# Substitutions in a minibinder against a DUF4219 domain-containing protein

The target was a DUF4219 domain-containing protein from malvids.

Target sequence: MASENFVQPAIPCFDGHYDHWSMLMENFLRSKEYWQVVSIGITEPLAGVVLTDAQKIELEGQRLKDLKAKNYLFQAIDRSILETILNKDSSKQIWDSLKKKYQGTARAKRVHLQTLRAEFESLRMKMGESVSAYSARTMAIANKRRIHGEQLEDVIIIEKILRS

Starting binder: HSSSSQQQQQQDQQDNDGDQGQQQKQIREYAKALRKYVRRVARERIQDLRDNGEDTTIKIELAEHLFKMIDARMVAKLAAAQ

Co-folded model of the target and the binder:
Amino acid sequence: MASENFVQPAIPCFDGHYDHWSMLMENFLRSKEYWQVVSIGITEPLAGVVLTDAQKIELEGQRLKDLKAKNYLFQAIDRSILETILNKDSSKQIWDSLKKKYQGTARAKRVHLQTLRAEFESLRMKMGESVSAYSARTMAIANKRRIHGEQLEDVIIIEKILRS
Amino acid sequence: HSSSSQQQQQQDQQDNDGDQGQQQKQIREYAKALRKYVRRVARERIQDLRDNGEDTTIKIELAEHLFKMIDARMVAKLAAAQ
Repeated sequence: MASENFVQPAIPCFDGHYDHWSMLMENFLRSKEYWQVVSIGITEPLAGVVLTDAQKIELEGQRLKDLKAKNYLFQAIDRSILETILNKDSSKQIWDSLKKKYQGTARAKRVHLQTLRAEFESLRMKMGESVSAYSARTMAIANKRRIHGEQLEDVIIIEKILRS
Repeated sequence: HSSSSQQQQQQDQQDNDGDQGQQQKQIREYAKALRKYVRRVARERIQDLRDNGEDTTIKIELAEHLFKMIDARMVAKLAAAQ
């Protein structure tokens, strides 16, 4: 890969679809080395604990990364959505708020499709079952996968029926 | 086979017969390709069963049923293309 020709990708904009956006934004934050502070956060010292000089430098580095990550999140998230987040003190708080509010619609669809795929893979012709009944059961699951948005090609169904 | 070429011709309402004819041809050629695929896969699977000394009757019946399903699907696609 010719890294000198790599143009920094645009900040992925949040459009309300957390699962797709979060994968793109995580990769962006990883490329900047900010993902740890967003995902894990900053460990604040307990009251009364004296930090070594090395610990102070590390903490200040984490705080700077958090500020930069937070600024990227402010740019990525539409103002109307950002105004609904109650605590924006850290990048982790912003991230977790989006996850809590928006995760699940695409996730539930993905989990349901995974269930249908497993059911499709486990289909076998039952003892005494007619070819028309077996094909109907197979088509019923294939149609459910299509209704839930999967681009299921006819050849996949044909191979399932013929190759078991 | 691409159905997207049909959208570029939607602006010519007087050419609806041409668009329908090309779409019907694409549907029929797709069904022909699917039937060819079924024959190839069925032949391979039936030969595997014979090589293992296993019964082939069910696979032959499945292949015949698939041809009927492809024909029914083609009819439905042709009806939807009107």

All structures and binding outcomes here were computed, and none was checked by experiment.

## V41Y/A63Y

Tyrosines replaced binder Val41 in helix 2, which rested against target Leu162, and Ala63 in helix 3, which only grazed it. The result was a large predicted loss. Both rings met target Leu162, while binder Tyr37 and Val38 lost contact with target Ile158, suggesting that the added bulk disturbed the neighboring packing.

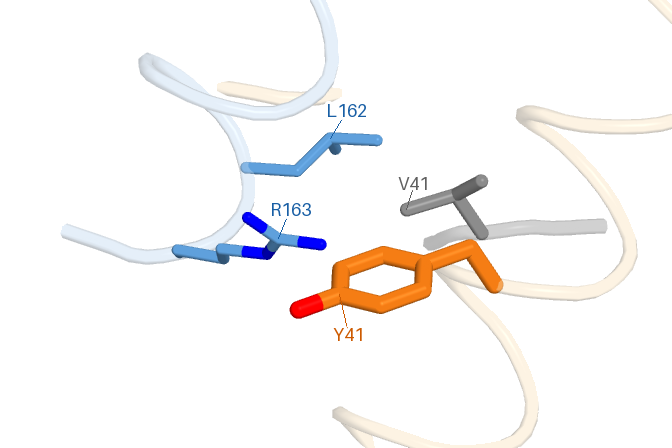
V41Y beside target Leu162 and Arg163, with the old side chain gray, the new one orange and target residues blue. Dashes in these pictures mark polar contacts in a single prediction; the text goes by what most predictions agree on, which may be fewer bonds.

## Y37L

Binder Tyr37 in helix 2 lay against target Val155, Ile158 and Glu159, hydrogen-bonding to the last. With leucine there, predicted affinity increased, and this variant became the running best. Leu37 kept only the two hydrophobic contacts, so the hydrogen bond appeared dispensable here, though the contacts did not explain the gain.

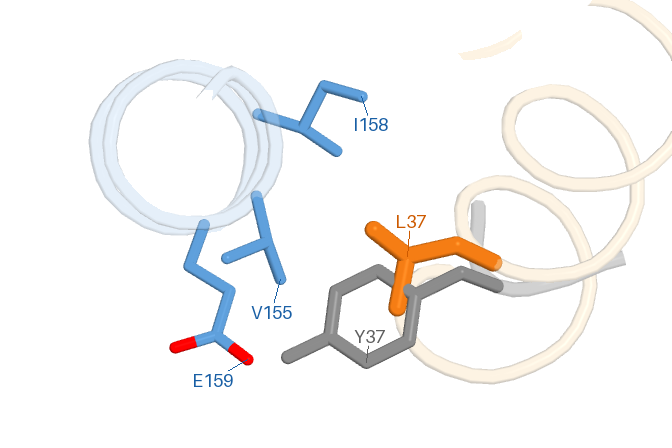
Y37L with target Val155, Ile158 and Glu159.

## Y30F/R45L/R73Y

In binder helix 2, Tyr30 hydrogen-bonded to target Asp154, and Arg45 brushed target Leu162 and Arg163. Arg73 in helix 3 formed a salt bridge with Asp154 but sat near the target's positive Arg146. Replacing all three was predicted to be strongly deleterious. No reliable complex emerged, perhaps because both polar links to Asp154 were gone.

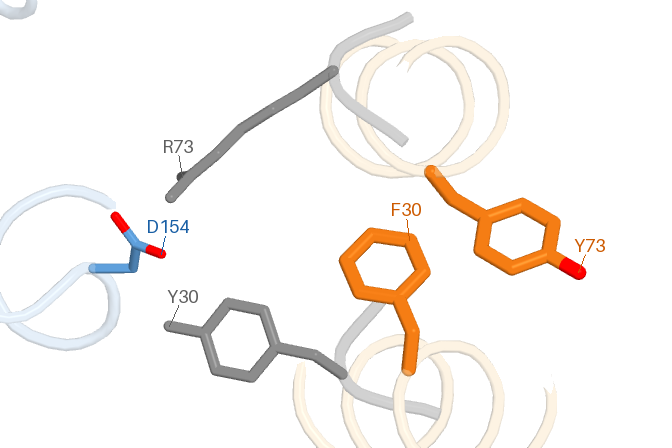
R73Y and Y30F near target Asp154, with the variant overlaid on the earlier design's pose.

## L62K

Lysine replaced binder Leu62, a helix 3 residue touching target Val131. This variant was expected to be a much weaker binder and could not be placed confidently on the target. In this sequence, a new charge close to binder Lys59 and a hydrophobic surface may have been costly.

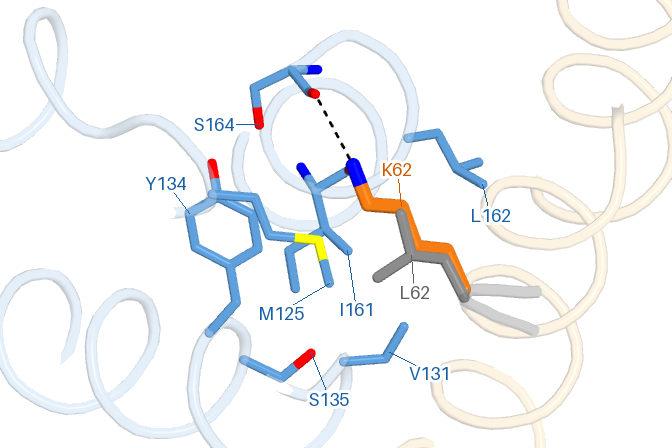
L62K among target Met125, Val131, Tyr134, Ile161 and Leu162.

## Q6V/L37Y/K59V

Binder Gln6 in helix 1 had no lasting target contact, Leu37 touched target Val155 and Ile158, and Lys59 in helix 3 hydrogen-bonded to the backbone of target Leu162. Together the substitutions gave a predicted gain and became the running best.

The restored Tyr37 regained its hydrogen bond to target Glu159, Val59 only skimmed target Leu162, and Val6 made no steady contact. Since leucine had earlier outperformed tyrosine at position 37, the benefit may have come from elsewhere, but no substitution was isolated.

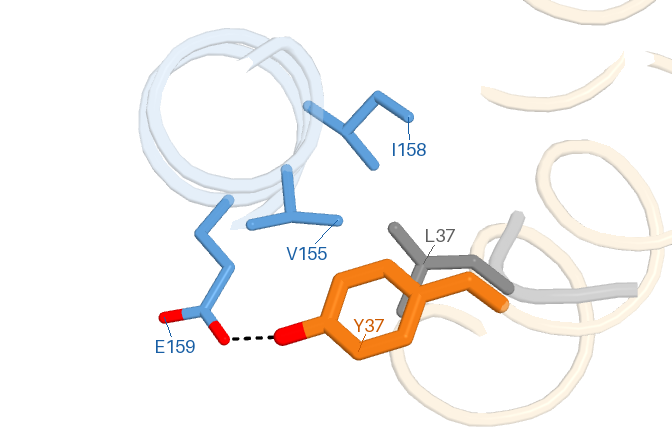
L37Y with target Val155, Ile158 and Glu159.

## Y30L/V38A

This variant altered binder Tyr30, the hydrogen-bond partner of target Asp154, and Val38, which sat against target Ile158 from helix 2. Predicted affinity decreased sharply, and the binding mode was uncertain. Losing the hydroxyl, shrinking a hydrophobic contact or both could have been responsible.

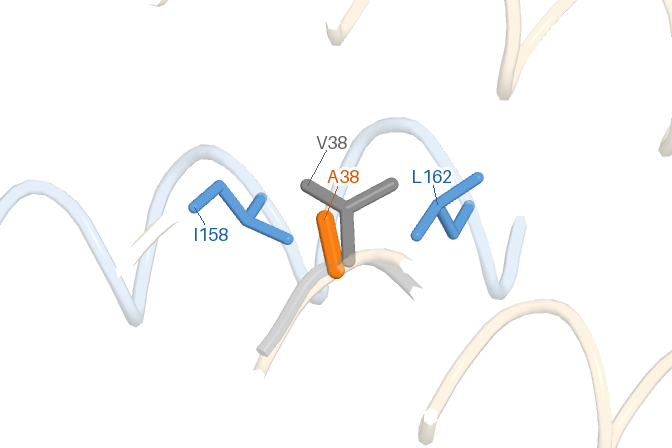
V38A beside target Ile158 and Leu162.

## H65V

Binder His65 in helix 3, which contacted target Val131 and Ser132, became valine. The variant was a far poorer predicted binder. Val65 reached only Val131, and new contacts from binder Arg45, Glu61 and Arg73 did not compensate. A short, nonpolar side chain may have suited this partly polar patch less well.

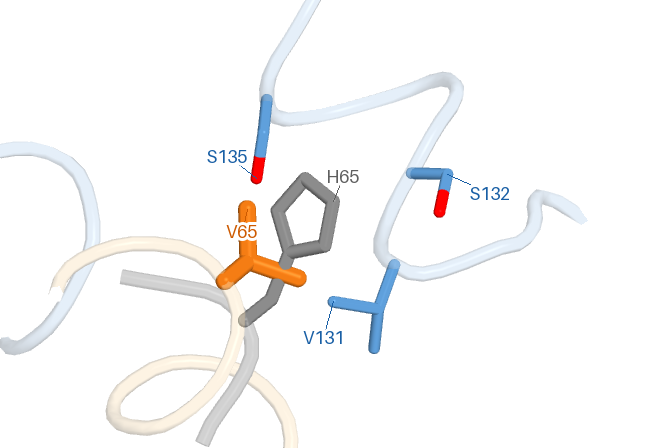
H65V with target Val131, Ser132 and Ser135.

## A42S/E44P/L62Y

In binder helix 2, Ala42 touched target Leu162 and Glu44 formed a salt bridge with target Arg163, while Leu62 in helix 3 met target Val131 and Ile161. Changing all three brought a large predicted loss, with no dependable model of the complex. Proline tends to break helices, but a polar serine or bulky tyrosine could also have spoiled the hydrophobic packing.

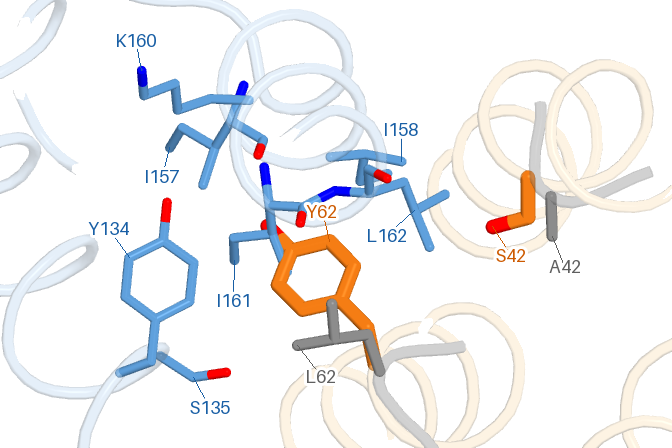
L62Y and A42S overlaid on the earlier design's pose, near target Tyr134, Ile158, Ile161 and Leu162.

## Y30F/L34I/L62Q

Binder Tyr30 and its helix 2 neighbor Leu34 both contacted target Asp154, while Leu62 lay against target Val131 and Ile161. The triple variant was expected to bind much more weakly. Its position on the target was unresolved. Plausible causes included the missing hydroxyl at 30 and reduced hydrophobic contact at 62.

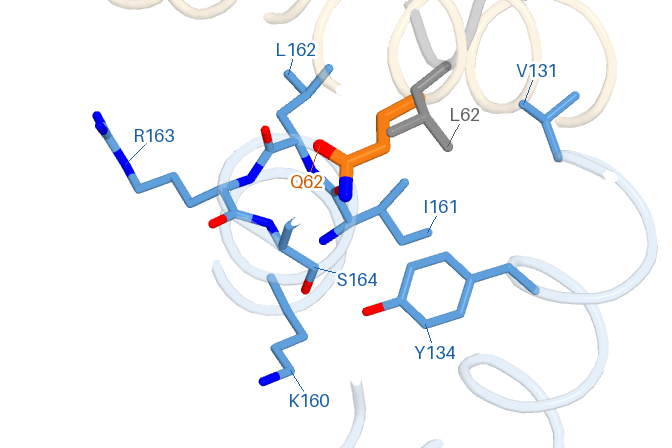
L62Q overlaid on the earlier design's pose, near target Val131, Tyr134, Ile161 and Leu162.

## H65L

Leucine took the place of binder His65 against target Val131 and Ser132. Predicted affinity fell steeply. Like valine, leucine kept Val131 and lost Ser132. Because leucine favors helices, the shared problem was more likely the loss of histidine's shape or polarity than helix stability.

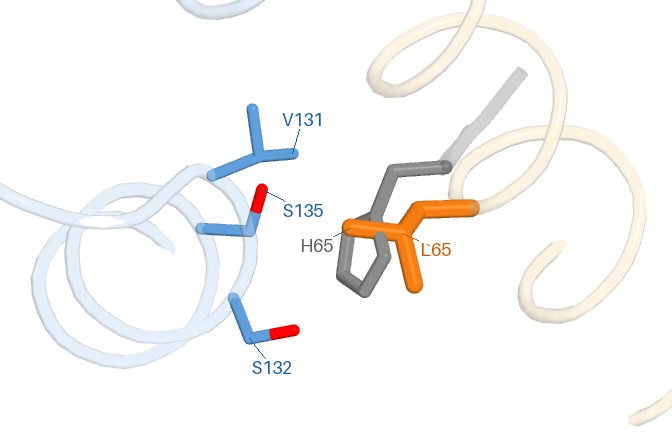
H65L with target Val131, Ser132 and Ser135.

## H65V/R73E

Valine replaced binder His65 beside target Val131 and Ser132, and glutamate replaced binder Arg73, which paired with target Asp154 near target Arg146. The combination was predicted to be neutral, leaving the running best unchanged.

Val65 again touched only Val131, and Glu73 had no steady target contact. Since H65V alone had been a large predicted loss, R73E appeared to offset it, possibly because relieving repulsion from Arg146 outweighed losing the salt bridge.

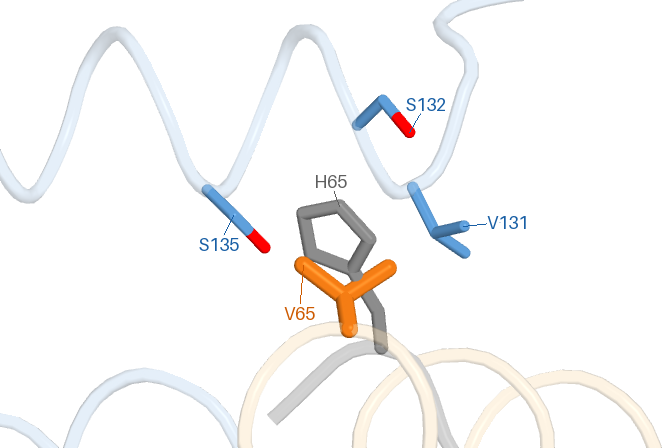
H65V beside target Val131, Ser132 and Ser135.

## V38M

Binder Val38, in contact with target Ile158, became the longer methionine. This was predicted to be highly deleterious. Met38 still touched Ile158 and binder Leu34 joined it, but binder Tyr37 and Leu66 lost their hold on that residue. The larger side chain probably crowded its neighbors.

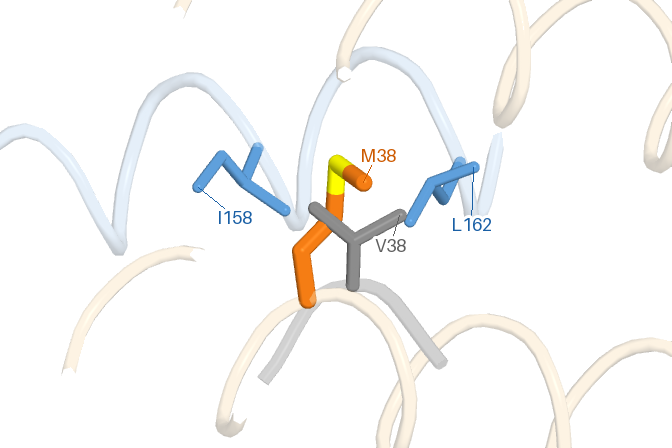
V38M beside target Ile158 and Leu162.

## S3R/L62K

Binder Ser3 in helix 1 had no persistent target contact, whereas Leu62 touched target Val131 and Ile161. Making both positive was predicted to be beneficial, and the variant became the running best. Arg3 found no steady partner, but Lys62 lay along target Val131, Tyr134, Ile161 and Leu162 and hydrogen-bonded to the Ile161 backbone.

Lysine's hydrocarbon stem can pack while its amine reaches a backbone carbonyl, which may explain the gain, although S3R was not tested separately. L62K had earlier been a large predicted loss in a binder carrying Leu37 and Lys59. Removing that nearby lysine may have made the new charge tolerable.

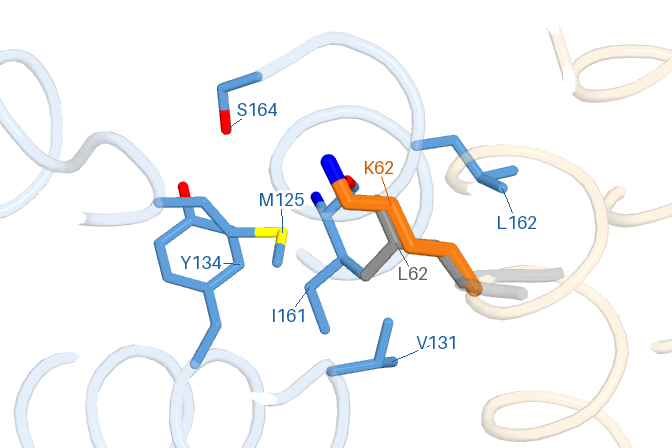
L62K among target Met125, Val131, Tyr134, Ile161 and Leu162, with the old binder overlaid on the new pose.

## L34F/K62Y

Aromatic residues replaced binder Leu34, which touched target Asp154 and Ile158, and Lys62, which bonded to the backbone of target Ile161. A large predicted loss followed, and no convincing bound arrangement was found. Either ring may have been too bulky, and tyrosine was unlikely to reproduce lysine's flexible reach.

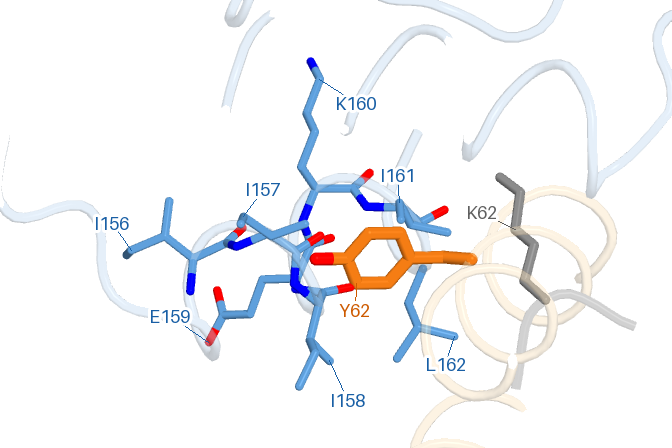
K62Y overlaid on the earlier design's pose, near target Ile158, Ile161 and Leu162.

## E44D

Binder Glu44, the salt-bridge partner of target Arg163, was shortened to aspartate. Predicted affinity was essentially unchanged, and the running best kept glutamate. Asp44 made no lasting target contact, suggesting that the salt bridge contributed little.

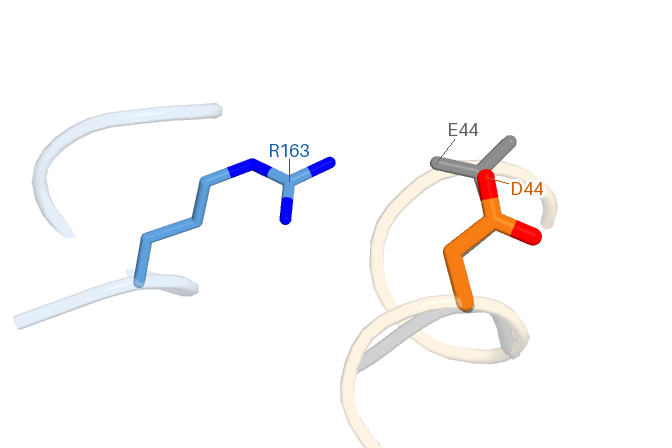
E44D near target Arg163.

## K62V

Valine replaced binder Lys62, which stretched across target Val131, Tyr134, Ile161 and Leu162. The variant was a much poorer predicted binder, with no trustworthy placement on the target. Valine was probably too short to span this site, and its side chain could not form the hydrogen bond.

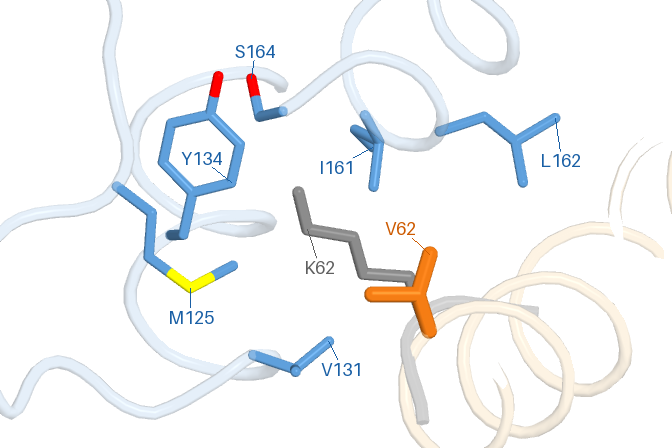
K62V among target Val131, Tyr134, Ile161 and Leu162.

## The final design: S3R/Q6V/K59V/L62K

The best design overall carried S3R/Q6V/K59V/L62K, with position 37 back at its original tyrosine. It was expected to be a much stronger binder than the starting design.

Final binder: HSRSSVQQQQQDQQDNDGDQGQQQKQIREYAKALRKYVRRVARERIQDLRDNGEDTTIVIEKAEHLFKMIDARMVAKLAAAQ

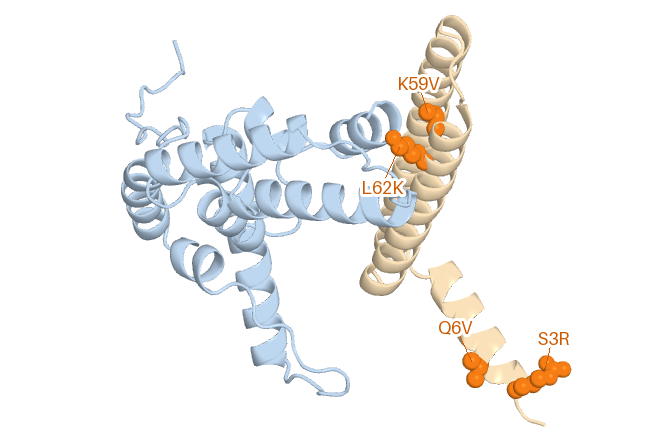
The final complex, with the target pale blue, the binder pale orange and side chains that differ from the start as orange spheres.

## What this target wants from a binder

The predictions favored two helices covering target Ile158, Ile161 and Leu162 with closely fitted hydrophobic side chains: binder Leu34, Val38, Val41, Ala42 and Leu66. Binder Ile58 and Met69 extended this surface to target Met125 and Met139, and position 37 accepted leucine or tyrosine. Every variant that enlarged binder position 34, 38 or 41 was a large predicted loss, although only V38M was tested alone.

Binder position 62 favored leucine or, in the sequence with Val59 and Arg3, a lysine reaching the target backbone. Valine there was disfavored, as were combinations containing tyrosine or glutamine.

Among the binder's polar contacts, the predictions supported keeping Tyr30 against target Asp154, though it was only changed alongside other residues. They also favored His65, which in the final complex touched target Val131 and Ser132 and hydrogen-bonded to target Ser135. The salt bridges from binder Glu44 and Arg73 appeared more negotiable. The main things to avoid were extra bulk around target Ile158 and Leu162, a nonpolar residue at binder position 65 without a compensating change and, more tentatively, proline within helix 2 or lysines at both 59 and 62.